# Substitutions in a nanobody against a bacterial DUF4326 domain-containing protein

Target sequence: MPERIQLRRTKGWRKPEGAIVVTRGTKWGNPFVITHVVPTEWWVMDVKYADATSAHEASVDRYREYLPTVPDLDVTELAGHDLACWCPLDQPCHADVLLELANGGAS

Starting nanobody (VHH): EVQLVESGGGLVQPGGSLTLSCAASGFTFRDYNMAWYRQAPGKKRELVAYILYDGTTLYMKSVKGRFTISRDNAKNSVYLQMNSLRAEDTAVYYCAAIEDDYDRAYWGQGTLVTVSS

Predicted starting complex, target first:
Amino acid sequence: MPERIQLRRTKGWRKPEGAIVVTRGTKWGNPFVITHVVPTEWWVMDVKYADATSAHEASVDRYREYLPTVPDLDVTELAGHDLACWCPLDQPCHADVLLELANGGAS
Amino acid sequence: EVQLVESGGGLVQPGGSLTLSCAASGFTFRDYNMAWYRQAPGKKRELVAYILYDGTTLYMKSVKGRFTISRDNAKNSVYLQMNSLRAEDTAVYYCAAIEDDYDRAYWGQGTLVTVSS
Repeated sequence: MPERIQLRRTKGWRKPEGAIVVTRGTKWGNPFVITHVVPTEWWVMDVKYADATSAHEASVDRYREYLPTVPDLDVTELAGHDLACWCPLDQPCHADVLLELANGGAS
Repeated sequence: EVQLVESGGGLVQPGGSLTLSCAASGFTFRDYNMAWYRQAPGKKRELVAYILYDGTTLYMKSVKGRFTISRDNAKNSVYLQMNSLRAEDTAVYYCAAIEDDYDRAYWGQGTLVTVSS
């Protein structure tokens, strides 16, 4: 079952073969940017949130609405692939949306 | 100091055209993804067009075919050519610079585009 993978910068870590990078360096990146100004201030675009989790949730919700509005993003390209992103695995991530729509969306 | 300065907004009739420009300074422009967002009164800020550091472009469905995003790394500038403008395109348009792998973005102050008869 395809999974979300957290990219690491630690020595010796390598991305598993076949995993697709969905960071902002690719067309799959989440444009609903989270900004962390100080430890207690989390922003999604121009809207402030109480903590990291609520900001990540809001950004991912926006990404879910956004994805069908971009014709050149065909999630079927991702079917069967693990998806790699920087987001901690305990936080919501736009890669979760991509996994759901590419592999588990009953069509 | 990072600065993004939008220009080119104004009043235009339906079916008309405008070119928005965004001049950037204070960072290594060619390494950043650039985007245009817009915010109409009473609405959430929305992505309009996105251009990756490698020149790949993405457009929202409502503007694809009418708007063109481009960048000029030599001039540290990003542009939005808006054609066939409609009343629903009325908004404040924001230039943004977005880091690839970190949660940080820089925003301009916006330029108003009004599409009205």

The site consisted mostly of target loops. The stretch from target Arg24 to Ile34 faced the nanobody's three complementarity-determining regions (CDRs), with target Arg9 and Trp86 beside CDR3. The framework met target Pro31, Met45, Asp46 and the helix and loop from Arg62 to Asp72.

All structures and binding effects here were inferred by computation, and none was observed experimentally. Each mutant was made from, and compared with, the best design so far, called the reference. Numbering is sequential along each chain, and residues belong to the nanobody unless labelled as the target's.

## 1. Asp101Tyr

In CDR3, Asp101 formed a salt bridge with target Arg9 and rested against target Trp86. With tyrosine there, predicted engagement intensified, and the mutant became the reference.

Tyr101 lay against both residues, suggesting that an aromatic face suited them better than a charge did. Tyr50 and Ile98 also gained contact with target Pro31, and Asp100 with target Arg24.

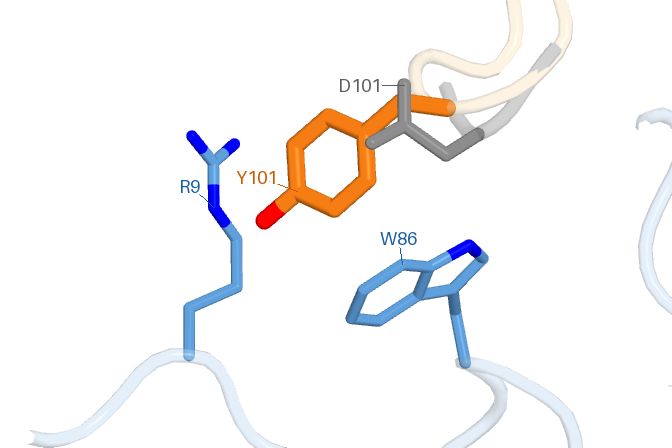
Asp101Tyr, with the old side chain in gray, the new one in orange, and target Arg9 and Trp86 in blue. Throughout, dashed lines are the polar contacts of just the one model drawn; the text follows the consensus of the predictions, so the two can differ.

## 2. Tyr101Pro

Proline replaced the tyrosine lying against target Arg9 and Trp86. Predicted affinity was severely compromised.

Pro101 still touched both, but contacts with target Gly25 and Pro31 disappeared elsewhere. Its constrained backbone may have distorted CDR3.

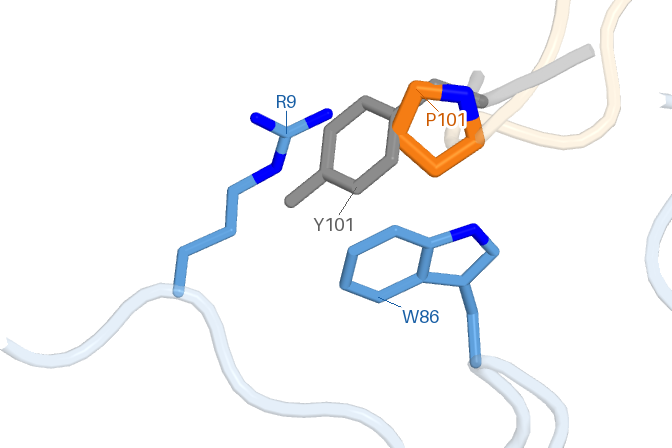
Tyr101Pro beside target Arg9 and Trp86.

## 3. Asp103Val

Asp103 in CDR3 made a salt bridge with target Arg24. Valine seemed to leave computed affinity lower.

Val103 only grazed the target, and Tyr50 and Ile98 lost target Pro31. The substitution apparently removed a polar interaction and supplied nothing in exchange.

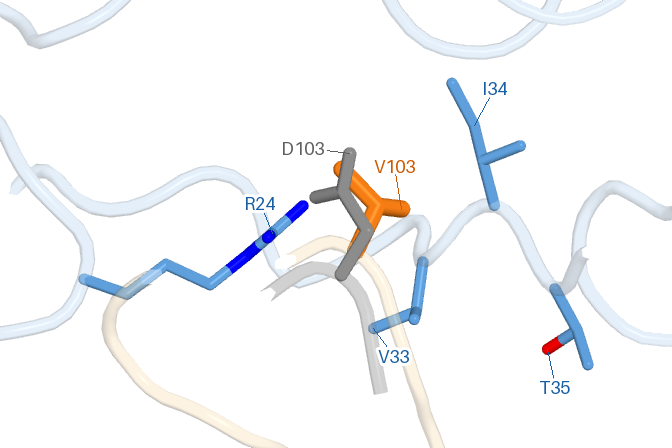
Asp103Val with target Arg24, Val33, Ile34 and Thr35.

## 4. Tyr53Pro

Tyr53 in CDR2 rested on target Gly25. Against the reference, the proline mutant's predicted binding was judged worse.

Pro53 had no lasting contact, and Tyr50 and Ile98 again left target Pro31, although Asp100 gained a hydrogen bond to target Thr23. Proline may have bent CDR2 unfavorably.

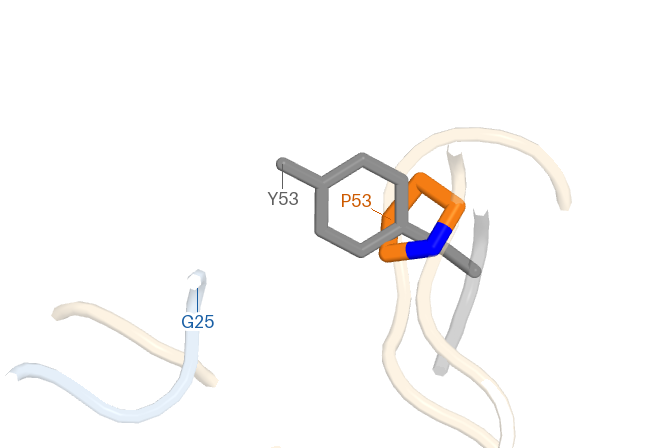
Tyr53Pro near target Gly25.

## 5. Leu52Tyr

Leu52 in CDR2 sat against target Thr26. Swapping in tyrosine was predicted to make a far weaker binder.

The complex could not be modelled reliably, so no contacts explained the result. The ring may have been too bulky so close to the target loop.

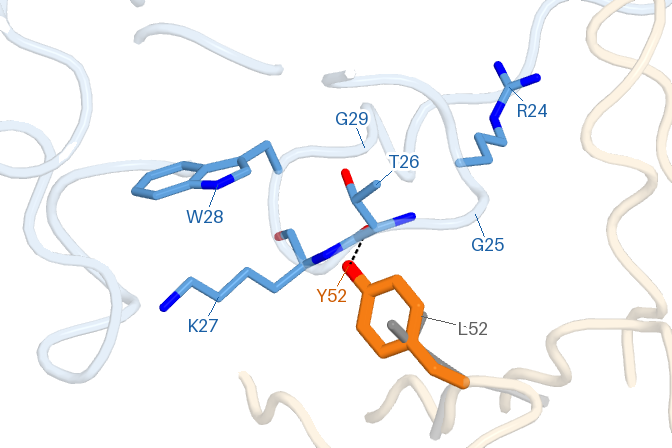
Leu52Tyr beside the target loop from Arg24 to Gly29.

## 6. Tyr53Ser

Serine replaced the ring that rested on target Gly25. Predicted engagement remained about steady, and the reference was kept.

Ser53 made no persistent contact. The ring therefore looked dispensable, which pointed to the backbone as the source of proline's penalty here.

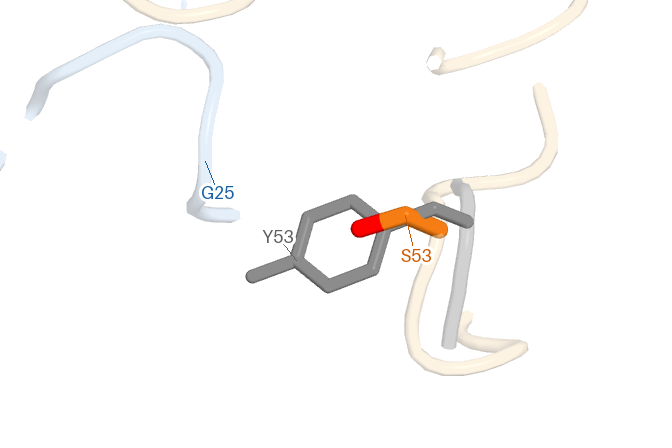
Tyr53Ser near target Gly25.

## 7. Tyr59Trp

Tyr59 in CDR2 only brushed target Thr69, Val70 and Pro71. With tryptophan, computed affinity was compromised.

Trp59 stayed equally peripheral, while Ile98 lost target Pro31. The local contacts offered no clear explanation.

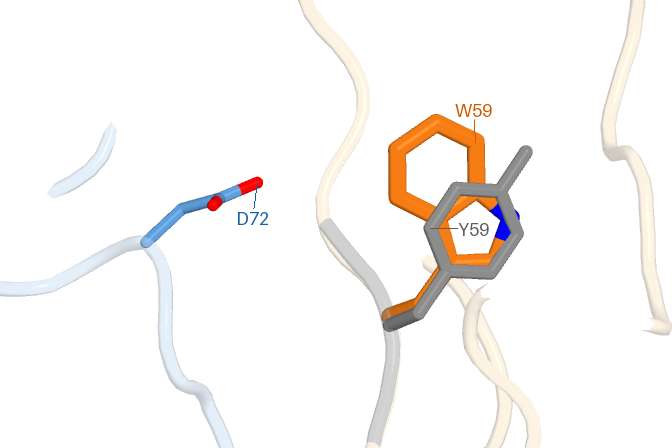
Tyr59Trp with target Asp72.

## 8. Asp100Leu

Asp100 in CDR3 touched target Arg24 and hydrogen-bonded to the target backbone at Arg24 and Gly25. Leucine appeared to leave predicted affinity far higher, and this mutant became the reference.

Leu100 lay against target Arg24 without those bonds. Tyr37 gained target Phe32, while Tyr101 loosened from target Trp86, and Ile98 and Ala105 from target Val33. Leucine plausibly covered the arginine's aliphatic stem while avoiding the cost of stripping water from a carboxylate.

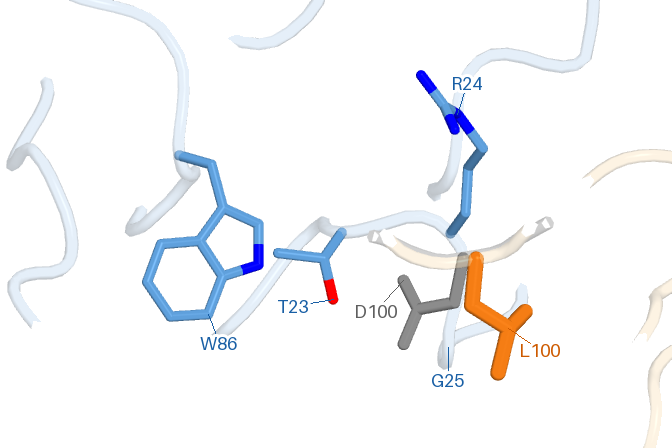
Asp100Leu with target Thr23, Arg24, Gly25 and Trp86.

## 9. Arg104Pro

Arg104 in CDR3 made only glancing contact with target Val33, Ile34 and Thr35. The proline mutant's computed binding was judged far worse than the reference's.

No dependable binding geometry emerged. Proline restricts the backbone and lacks an amide hydrogen, either of which could have kept CDR3 from lying along this target loop.

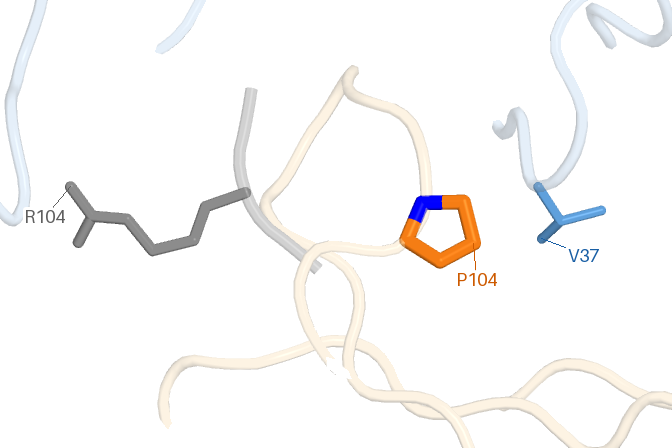
Arg104Pro near target Val37, with the old binder laid onto the new pose.

## 10. Ile98Met

Ile98 in CDR3 leaned on target Pro31. Swapping in methionine was expected to give about an equally good binder, and it was not carried forward.

Met98 reached target Pro31 and Val33, and Ala105 regained the latter. The position seemed to accept different hydrophobic shapes.

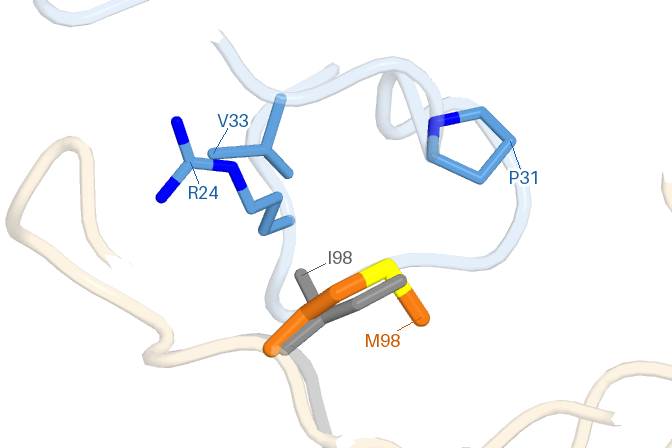
Ile98Met with target Arg24, Pro31 and Val33.

## 11. Tyr50Phe

Tyr50 in CDR2 lay against target Pro31. With its hydroxyl removed, predicted engagement faded.

Phe50 kept that contact, but Tyr37 lost target Phe32. The hydroxyl may have helped seat this face, although no hydrogen bond from it to the target was identified.

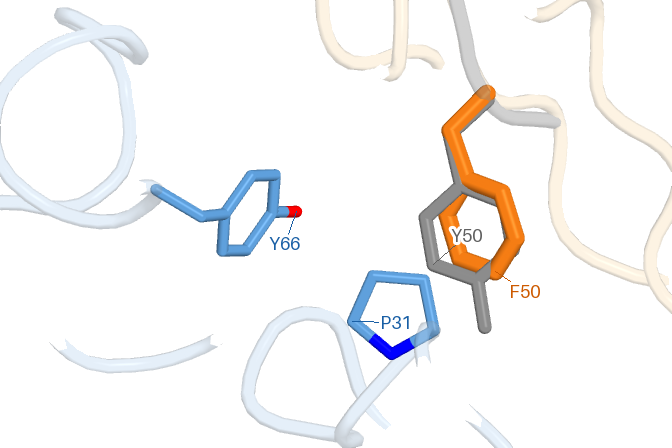
Tyr50Phe with target Pro31 and Tyr66.

## 12. Leu58Met

Leu58 in CDR2 nestled among target Lys27, Val70 and Leu73. With methionine, modelled affinity was compromised.

Met58 touched the same residues, so the contacts did not explain the loss. A more flexible chain may have cost more to hold in place.

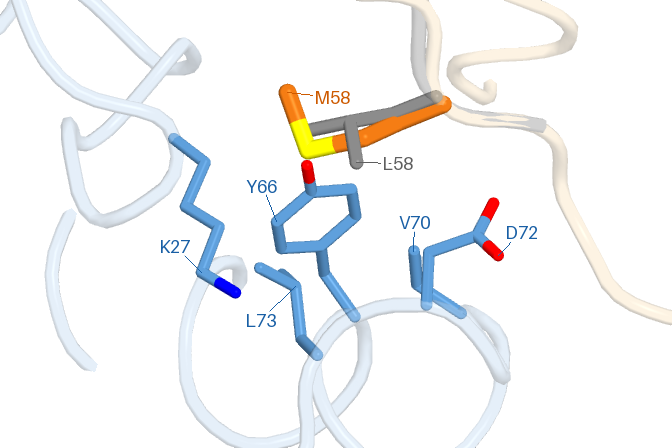
Leu58Met among target Lys27, Tyr66, Val70, Asp72 and Leu73.

## 13. Ile98Leu, Glu99Asp and Asp103Asn

In CDR3, Ile98 touched target Pro31, while target Arg24 took a hydrogen bond from the Glu99 backbone and a salt bridge from Asp103. Together, the substitutions seemed to leave predicted affinity higher, and all three entered the reference.

Leu98 covered target Pro31 and Val33, and Asp99 kept the backbone bond. Asn103 gave up the salt bridge, touched target Ile34 and paired backbone to backbone with target His36. Arg104 paired likewise with target Ile34 and reached target Val37, while Ala105 regained target Val33. This strand-like pairing may have outweighed the lost charge, but no single substitution could be credited.

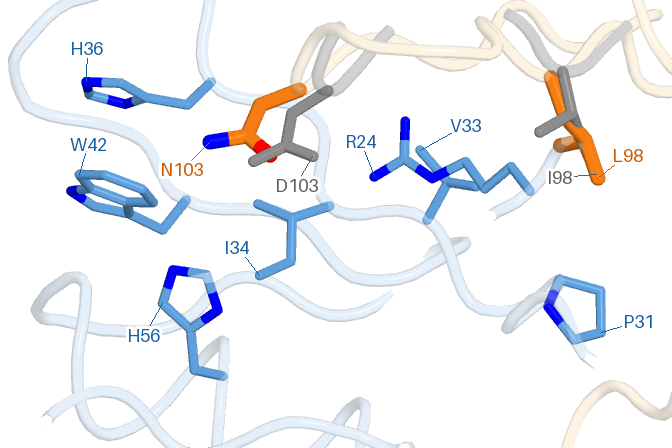
Asp103Asn and Ile98Leu with target residues including Arg24, Pro31, Val33, Ile34 and His36.

## 14. Tyr50Phe

In the new reference, Tyr50 still rested on target Pro31. The phenylalanine mutant's predicted binding was again judged worse.

Phe50 only skimmed target Pro31 and Tyr66. Asn103 gained a hydrogen bond to target Arg24, but the backbone pairing with target Ile34 and His36 was lost. Losses in both backgrounds suggested a supporting role for the hydroxyl.

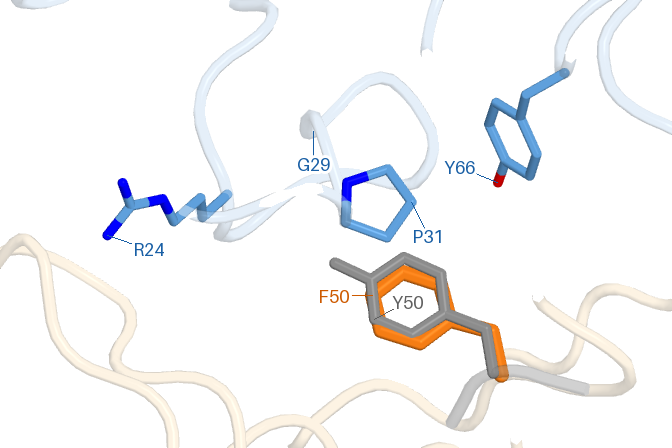
Tyr50Phe with target Arg24, Gly29, Pro31 and Tyr66.

## 15. Asn33Gln

Asn33 in CDR1 hydrogen-bonded to the backbone of target Arg24. Swapping in glutamine was predicted to leave a much weaker binder.

Gln33 kept the bond and Leu52 gained target Lys27, but framework salt bridges from Lys44 to target Glu65 and from Arg45 to target Asp46 disappeared. Accommodating the extra methylene may have shifted the whole nanobody.

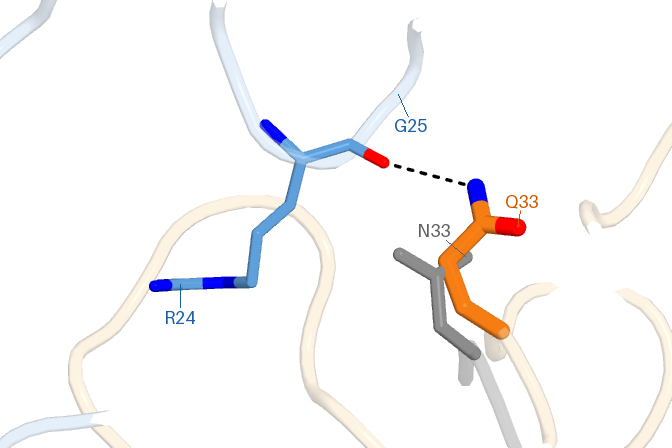
Asn33Gln beside target Arg24 and Gly25.

## 16. Leu58Phe, Leu100Val and Asn103Ser

Leu58 contacted target Lys27, Val70 and Leu73. Leu100 covered target Arg24, and Asn103 met target Ile34 and His36. The triple mutant's predicted engagement faded sharply.

Phe58 added target Asp72, Val100 scarcely reached the target, and Ser103 bonded to the backbone of target Ile34. Leu52 lost target Thr26, and Arg104 lost target Ile34 and Val37. Crowding at 58 or shorter reach in CDR3 could have contributed, but the effects were inseparable.

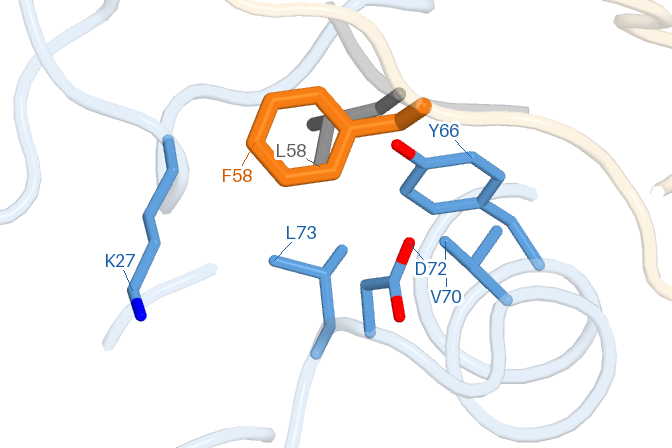
Leu58Phe among target Lys27, Tyr66, Val70, Asp72 and Leu73.

## 17. Ala105Asn

Ala105 in CDR3 touched target Val33, and its backbone bonded to target Thr35. With asparagine, predicted affinity was compromised.

Asn105 kept only the valine contact. The neighboring backbone pairing and the Arg45 salt bridge were also lost, despite new hydrogen bonds from Gln39 to target Asp46 and from Asn103 to target Arg24. The larger, polar side chain probably displaced CDR3.

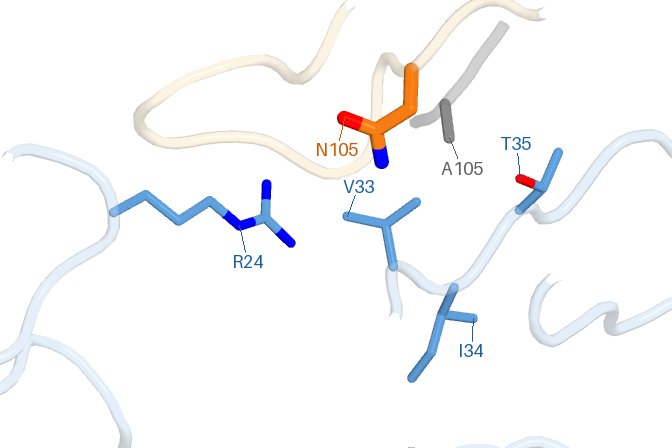
Ala105Asn with target Arg24, Val33, Ile34 and Thr35.

## 18. Tyr53Glu

Tyr53 still lay on target Gly25. Glutamate seemed to leave computed affinity about where it was, and tyrosine was retained.

Glu53 found no stable partner, while Asn103 added packing against target His36. As with serine, the ring appeared to matter little.

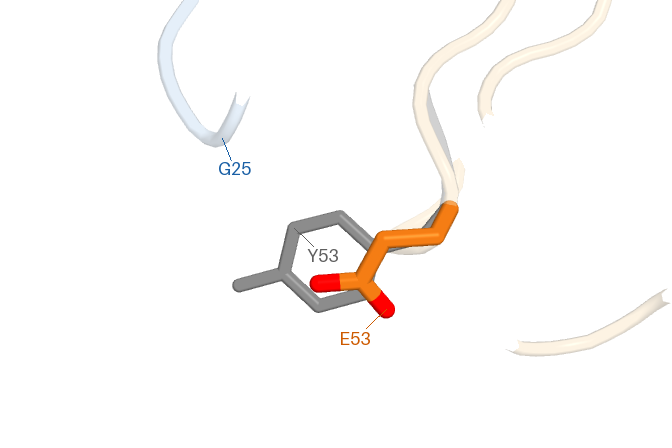
Tyr53Glu near target Gly25.

## 19. Asn33His, Tyr59Asn and Tyr101Arg

Asn33 bonded to the backbone of target Arg24, and Tyr59 brushed target Thr69 to Pro71. Tyr101 by now only grazed target Arg9, Arg24 and Trp86. Against the reference, the mutant's predicted binding was judged far worse.

Its placement was too uncertain to interpret. Histidine may have fitted poorly, or Arg101 may have been repelled by the target's arginines, but neither effect was isolated.

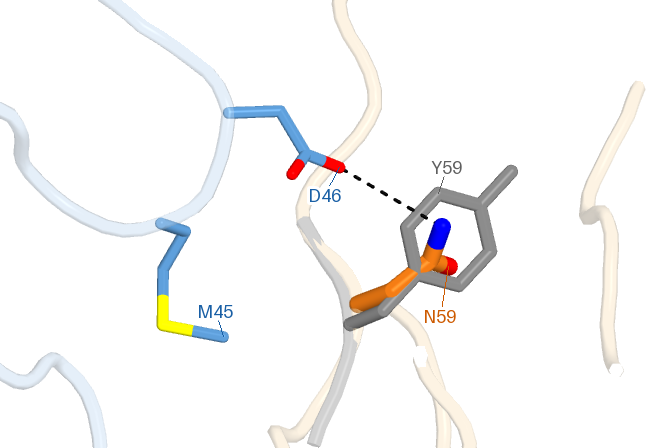
Tyr59Asn with target Met45 and Asp46, with the old binder laid onto the new pose.

## The resulting design

The best design was mutant 13, which carried Ile98Leu, Glu99Asp, Asp100Leu, Asp101Tyr and Asp103Asn, all in CDR3. It was predicted to bind far better than the start.

Final sequence: EVQLVESGGGLVQPGGSLTLSCAASGFTFRDYNMAWYRQAPGKKRELVAYILYDGTTLYMKSVKGRFTISRDNAKNSVYLQMNSLRAEDTAVYYCAALDLYYNRAYWGQGTLVTVSS

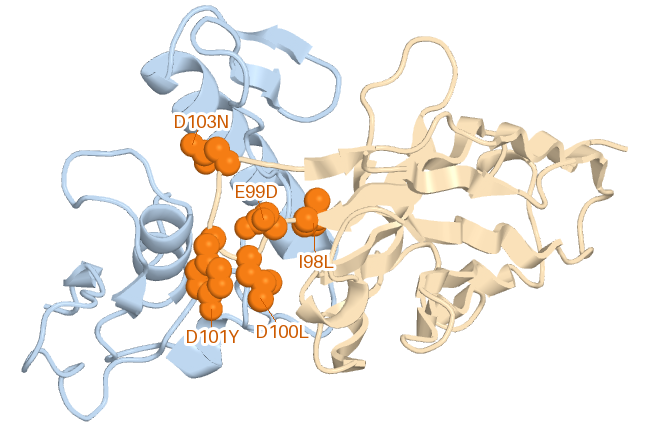
The final complex, with the target in pale blue, the binder in pale orange and side chains that differ from the start as orange spheres.

## What this target wants from a binder

Despite target Arg9 and Arg24, the predictions favored packing and backbone pairing over acidic side chains at several CDR3 positions. Leucine at 100 gave the clearest gain, and tyrosine was preferred to aspartate at 101. The best arrangement also had a hydrophobic residue at 98 over target Pro31 and Val33, Asn103 and Arg104 paired with the target backbone, and a small alanine at 105.

Elsewhere, the predictions favored the short amide of Asn33, tyrosines at 50 and 59, and leucines at 52 and 58. Position 53 tolerated serine and glutamate. The framework, never varied, supplied packing through Tyr37, Leu47, Lys61 and Trp107, and salt bridges through Lys44, Arg45 and Lys64.

The predictions argued against proline at 53, 101 or 104, added bulk at 33, 52, 59 or 105, methionine at 58, valine at 103, and removal of the Tyr50 hydroxyl.